Design review of a nanobody against a cyanobacterial chorismate mutase

The target is a chorismate mutase from Cyanophyceae, possibly one domain of the full protein. The enzyme converts chorismate to prephenate in aromatic amino acid synthesis. The site is mostly helical and mixes charged side chains with hydrophobic patches.

Target sequence: MKDIKYFRQEIDILDETLVKILVKRFDICRQVGIYKKKVGMPVMQPERVKAVKEKCAKLGEKHGINPDFLRQLYELIIFETCQLEEQLFQDFNIREKSATNSSKNGERDSLLVESMRQNSC

Starting nanobody: QVQLQESGGGSVQAGGSLRLSCVASGSTDSINFTDWYRQAPGKQRELVAGIANNGVLVYGDFVKGRFTISRDNAKNTVYLQMDSLKPEDTAVYYCAAIIIGRTNTVDLYWGHGTQVTVSS

Co-folded model of the target and the binder:
Amino acid sequence: MKDIKYFRQEIDILDETLVKILVKRFDICRQVGIYKKKVGMPVMQPERVKAVKEKCAKLGEKHGINPDFLRQLYELIIFETCQLEEQLFQDFNIREKSATNSSKNGERDSLLVESMRQNSC
Amino acid sequence: QVQLQESGGGSVQAGGSLRLSCVASGSTDSINFTDWYRQAPGKQRELVAGIANNGVLVYGDFVKGRFTISRDNAKNTVYLQMDSLKPEDTAVYYCAAIIIGRTNTVDLYWGHGTQVTVSS
């Protein structure tokens, strides 16, 4: 006879799918971060952030999910994305400078790194 | 690991054209961007063009429609078609491959470079 373990197995399958989708979203966002660096765009895009949260809230409302819950969920997702992009901006700068100045001791500018973190999304 | 080999450089008169090729080998499925950079003596290296694995294109502002980046996946080759060349385009052109790690790191692989010389 099926019991609560059966429901838990179904949830476990859905949770695996949810995590895999999030992984794909983060991979795309990492590529967006490198694109931003190449074209000189800032990590933070306030109007894009607002647009994504509202779009997802409306999608949730359409499908019977609390729109405020989705705004909060996407706030967390976007915060993580901004952290990823800030880290990628730093690492790309170091790698690019190392290639152009091959033999020199490159000291990191700790003030620049701290400033980039404070200006994240 | 990725290795990159550029070819197609050379000397050309102003207004001429060249096509650069960058052949990638190794872990090519992991590449997120393949770029062309250039560096003239005494100047900083600058982005010329880039192509993402999903086909998104990037061009440096100085390109102004004169250069076209493209890719042939069957040959693991990225091309830079350079038209309407100017003496200011004289530089060593480098192919670069960018691999983005899930630990938010960048691996950047460079080719050996190919010289482009544009005479007046």

Residues are numbered sequentially along each chain, without an antibody numbering scheme. All structures here are predicted, and every outcome is computed from the modelled interface rather than measured.

At the start, the binder's CDR1, CDR2 and framework L47 cover target Q31, I34, Y35, K38 and V39. CDR3 reaches from target D27 and R30 across to a second stretch, L84 to R95. Each candidate is built on the current lead, initially the starting nanobody, and compared with it.

I98P, in CDR3, makes the nanobody far less likely to bind, by the model. Binder I98 rests against target F92, and the proline version cannot be placed reliably on the target. Proline shortens the side chain and removes a backbone NH, so lost packing or a distorted loop base could be responsible.

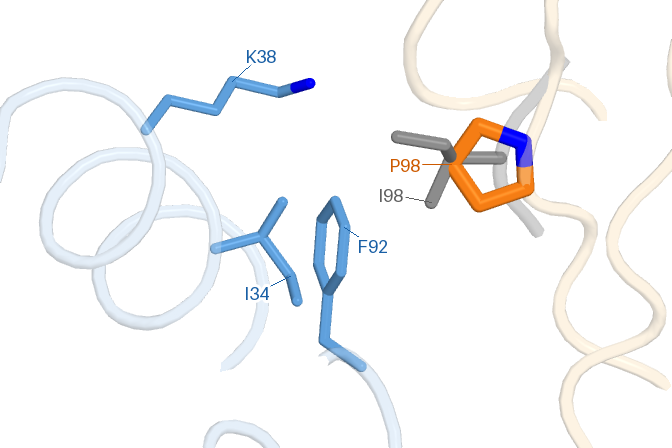
I98P overlaid on the earlier pose, with the old side chain gray, the new one orange, and target I34, K38 and F92 blue. The close-ups each come from a single predicted structure, whose polar contacts are dashed; only those that persist from model to model count as bonds in the text.

V106L, further along CDR3, also sharply lowers the predicted chance of binding. Valine touches target F92 while its backbone hydrogen-bonds to D91 and R95. Leucine reaches target I34, K38, F92 and I94 in a shifted pose, pairing backbones with N93 and R95. Binder F33, L47 and V58 all lose their packing against target K38, which may outweigh the gains.

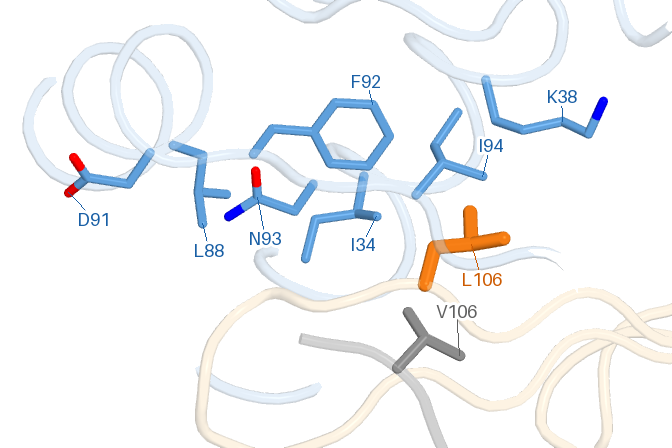
V106L among target I34, K38, L88 and D91 through I94.

With N32Y and D35I together in CDR1, the model finds binding far less likely. Binder N32 only grazes target Q31, whereas D35 forms a salt bridge with target K38. Isoleucine cannot keep that bridge, but the candidate has no dependable pose and does not separate the two replacements.

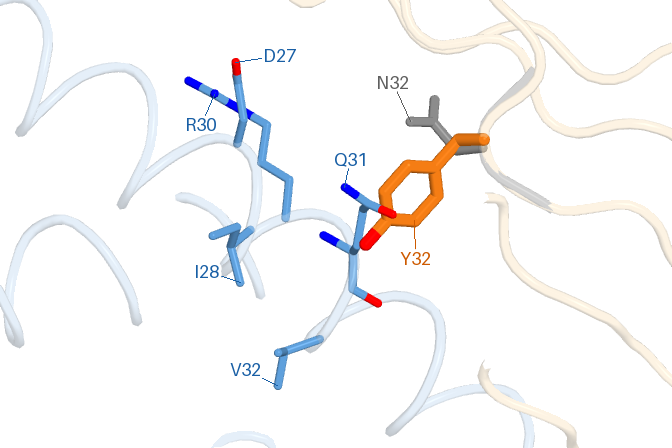
N32Y from the paired replacement, overlaid on the earlier pose near target D27, R30 and Q31.

The V58Y candidate, altered in CDR2, is more likely to bind, by the model, and becomes the current lead. Tyrosine meets the same target residues as valine, Y35, K38 and V39, and its broad ring may cover them more fully. Elsewhere, binder N32 settles against target Q31 and framework Y37 gains a hydrogen bond to target E96, while binder R102 and N104 give up some packing.

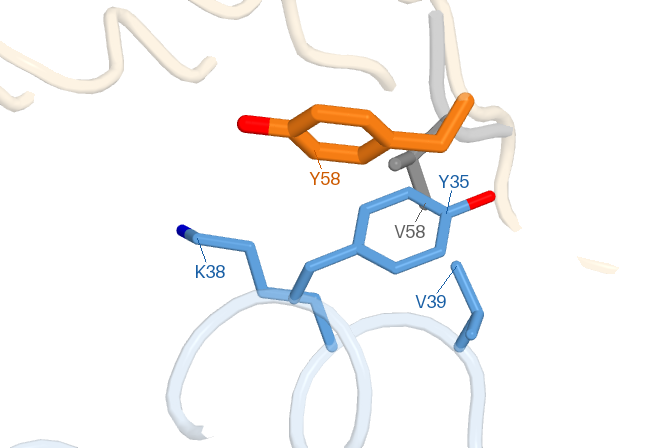
V58Y beside target Y35, K38 and V39, with the old binder overlaid on the new pose.

D35N, in CDR1, leaves binding far less likely in the prediction. No trustworthy pose emerges. Asparagine is close to aspartate in size and can still hydrogen-bond, so the result suggests that the negative charge facing target K38 is what matters.

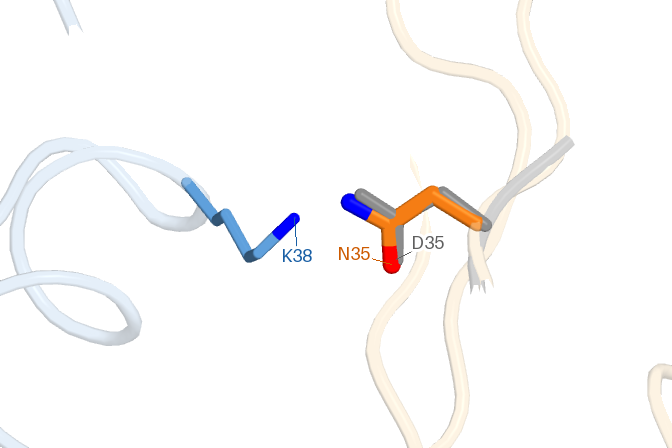
D35N superimposed on the earlier pose next to target K38.

N104H, in CDR3, lowers the modelled likelihood of binding. Asparagine hydrogen-bonds to target R30 and Q87, linking the two stretches of the site. Histidine makes neither bond and only lies against target L84, apparently a poor exchange.

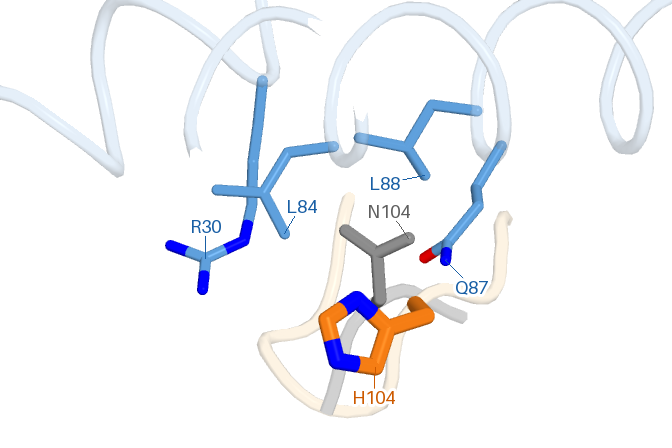
N104H with target R30, L84, Q87 and L88.

Reversing a CDR3 charge with R102D gives a candidate that the model rates far less likely to bind. Arginine forms a salt bridge with target D27, and its backbone hydrogen-bonds to target R30. The candidate's placement is uncertain, but aspartate would face another acid in D27, plausibly turning attraction into repulsion.

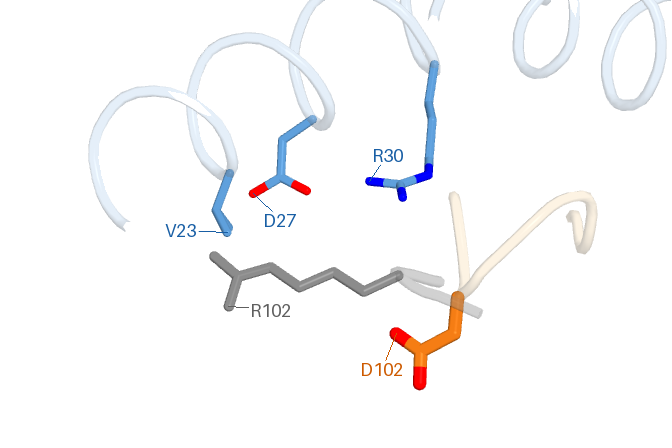
R102D set on the earlier pose, with target V23, D27 and R30.

I100L, also in CDR3, is less likely to bind, by the model. Both isomers touch target R30, Q31, I34 and L88, yet the pose moves. Despite a few new contacts nearby, binder R102 loses its packing against target D27 and its backbone bond to R30. Isoleucine's branching close to the backbone may help position the loop.

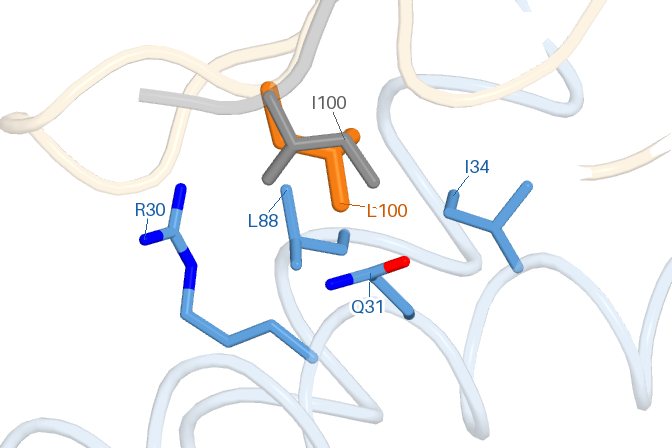
I100L surrounded by target R30, Q31, I34 and L88.

N32Y alone, in CDR1, makes predicted binding far less likely. In the current lead, asparagine sits against target Q31, and with tyrosine the model finds no convincing pose. The ring may be too bulky here. The earlier paired result therefore cannot be blamed on D35I alone.

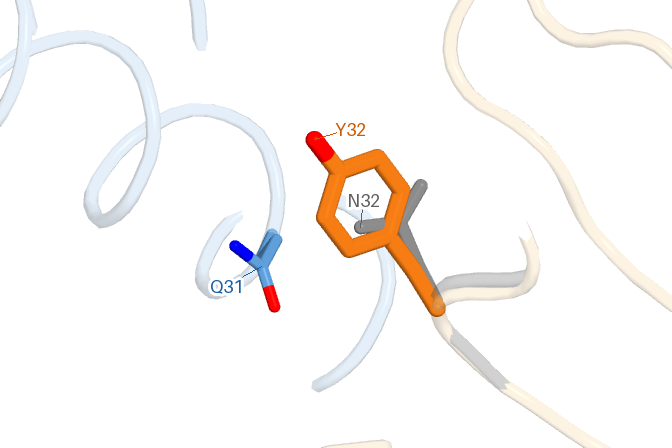
N32Y overlaid on the earlier pose beside target Q31.

Together, the CDR3 replacements V106F and L108I raise the modelled likelihood of binding, and both join Y58 in the current lead. Binder V106 contacts just target R95, whereas F106, in a shifted pose, lies against I34, L88, D91, F92 and R95, though without valine's backbone hydrogen bond. Binder I108 keeps leucine's contacts with target F92 and R95. A flat ring spanning both stretches is a plausible explanation, and V106L suggests that added bulk alone is not enough. Neither replacement is tested separately, however, so the gain belongs to the pair.

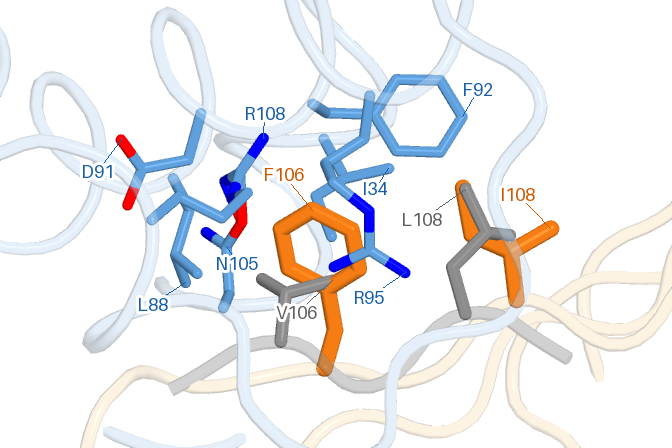
V106F and L108I with target I34, L88, D91, F92 and R95.

After N32D in CDR1, the nanobody is about as likely to bind as before, by the model, and the replacement is not kept. Aspartate hydrogen-bonds to target Q31 where asparagine packs against it, and binder N53 also gains a bond to Q31. These bonds may only repay the cost of taking polar groups out of water.

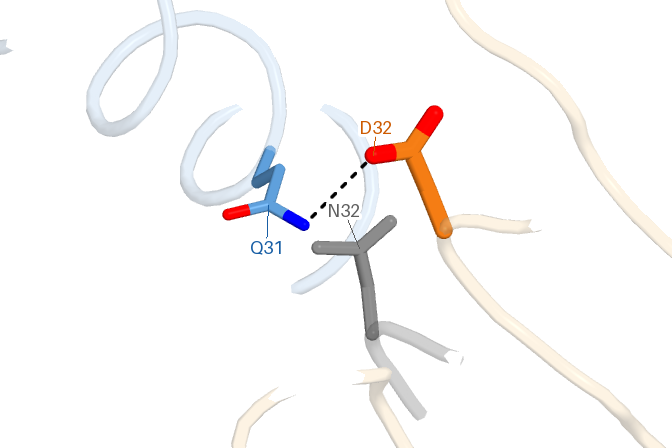
N32D next to target Q31.

The model judges A52I, in CDR2, less likely to bind. Alanine has no consistent contact with the target. Isoleucine reaches target Y35, but the pose shifts and binder V56 loses that same residue, so the larger side chain seems to displace an existing contact.

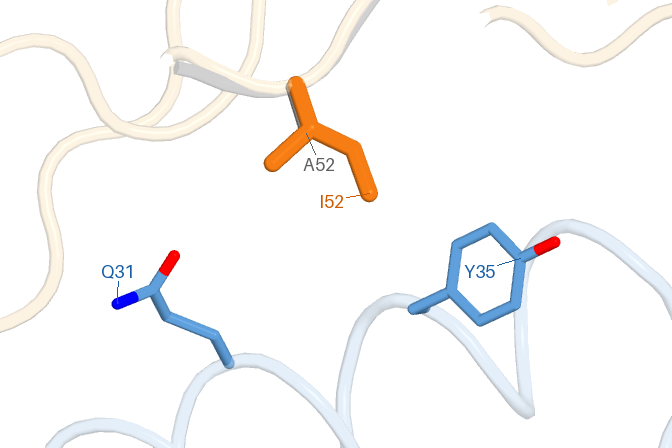
A52I near target Q31 and Y35.

I108Y, in CDR3, brings a steep fall in the predicted chance of binding. Isoleucine fits against target F92 and R95, while the tyrosine candidate has no well-defined pose. A long, rigid ring with a polar tip may not fit the space that leucine and isoleucine both occupy.

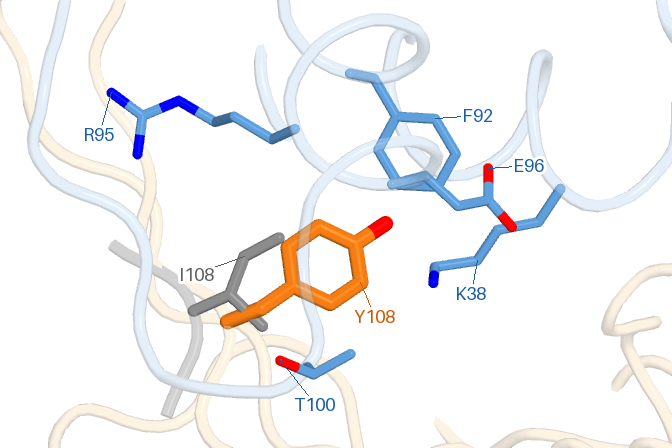
I108Y with target K38, F92, R95, E96 and T100.

With D35A in CDR1, binding is far less likely, by the model. Alanine cannot form the salt bridge to target K38, and no reliable pose remains. Isoleucine, asparagine and alanine differ in size and polarity but all remove the charge, and the two single replacements point to that as the cause.

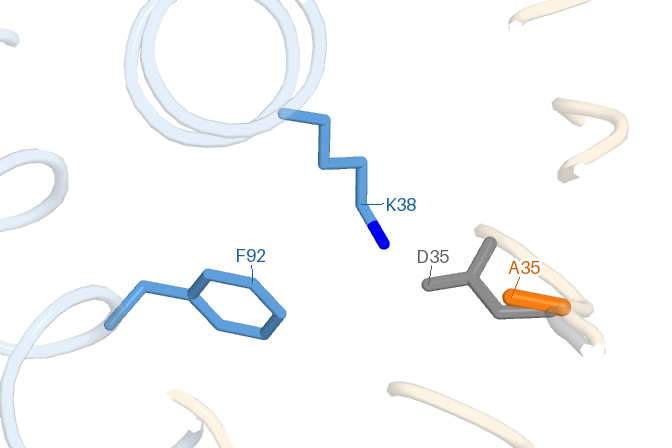
D35A superimposed on the earlier pose, near target K38 and F92.

G101Y, in CDR3, makes the nanobody more likely to bind in the prediction and enters the current lead. Like glycine, tyrosine only brushes target R30, so its own contacts do not explain the gain. Elsewhere, binder R102 gains packing against target R30 and framework Q39 and Q44 reach target T100, while binder R45 and N104 lose packing against target A99 and Q87, respectively. Replacing a flexible glycine may act indirectly through the loop's shape.

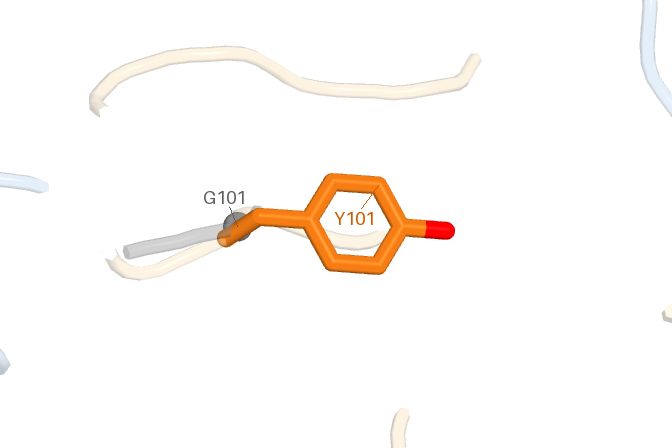
G101Y with the old binder overlaid on the new pose and no target residue near enough to draw.

The best design overall carries V58Y, G101Y, V106F and L108I. By the model it is far more likely to bind than the starting nanobody, and its interface is predicted with confidence.

Final sequence: QVQLQESGGGSVQAGGSLRLSCVASGSTDSINFTDWYRQAPGKQRELVAGIANNGVLYYGDFVKGRFTISRDNAKNTVYLQMDSLKPEDTAVYYCAAIIIYRTNTFDIYWGHGTQVTVSS

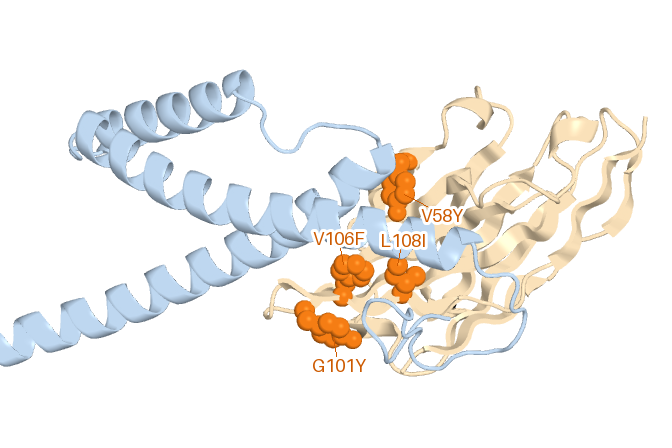
The final complex, with the target pale blue, the binder pale orange, and V58Y, G101Y, V106F and L108I as orange spheres.

The predictions favor a binder that complements two target charges, with aspartate at binder position 35 facing target K38 and arginine at 102 facing target D27. Around these they favor tyrosine at 58 over target Y35, K38 and V39, isoleucines at 98 and 100 against target F92 and I34, respectively, and the F106 and I108 pair against target F92 and R95. Binder position 104 suits an asparagine that hydrogen-bonds to both stretches of the site, position 32 suits a small polar side chain, and tyrosine is preferred to glycine at 101 despite little direct contact.

The predictions disfavor removing either salt bridge, proline at binder position 98, tyrosine at 32 or 108, and histidine at 104. They also disfavor isoleucine at 52 and leucine at 100 or 106, each of which shifts the pose and gains contacts at the expense of existing ones.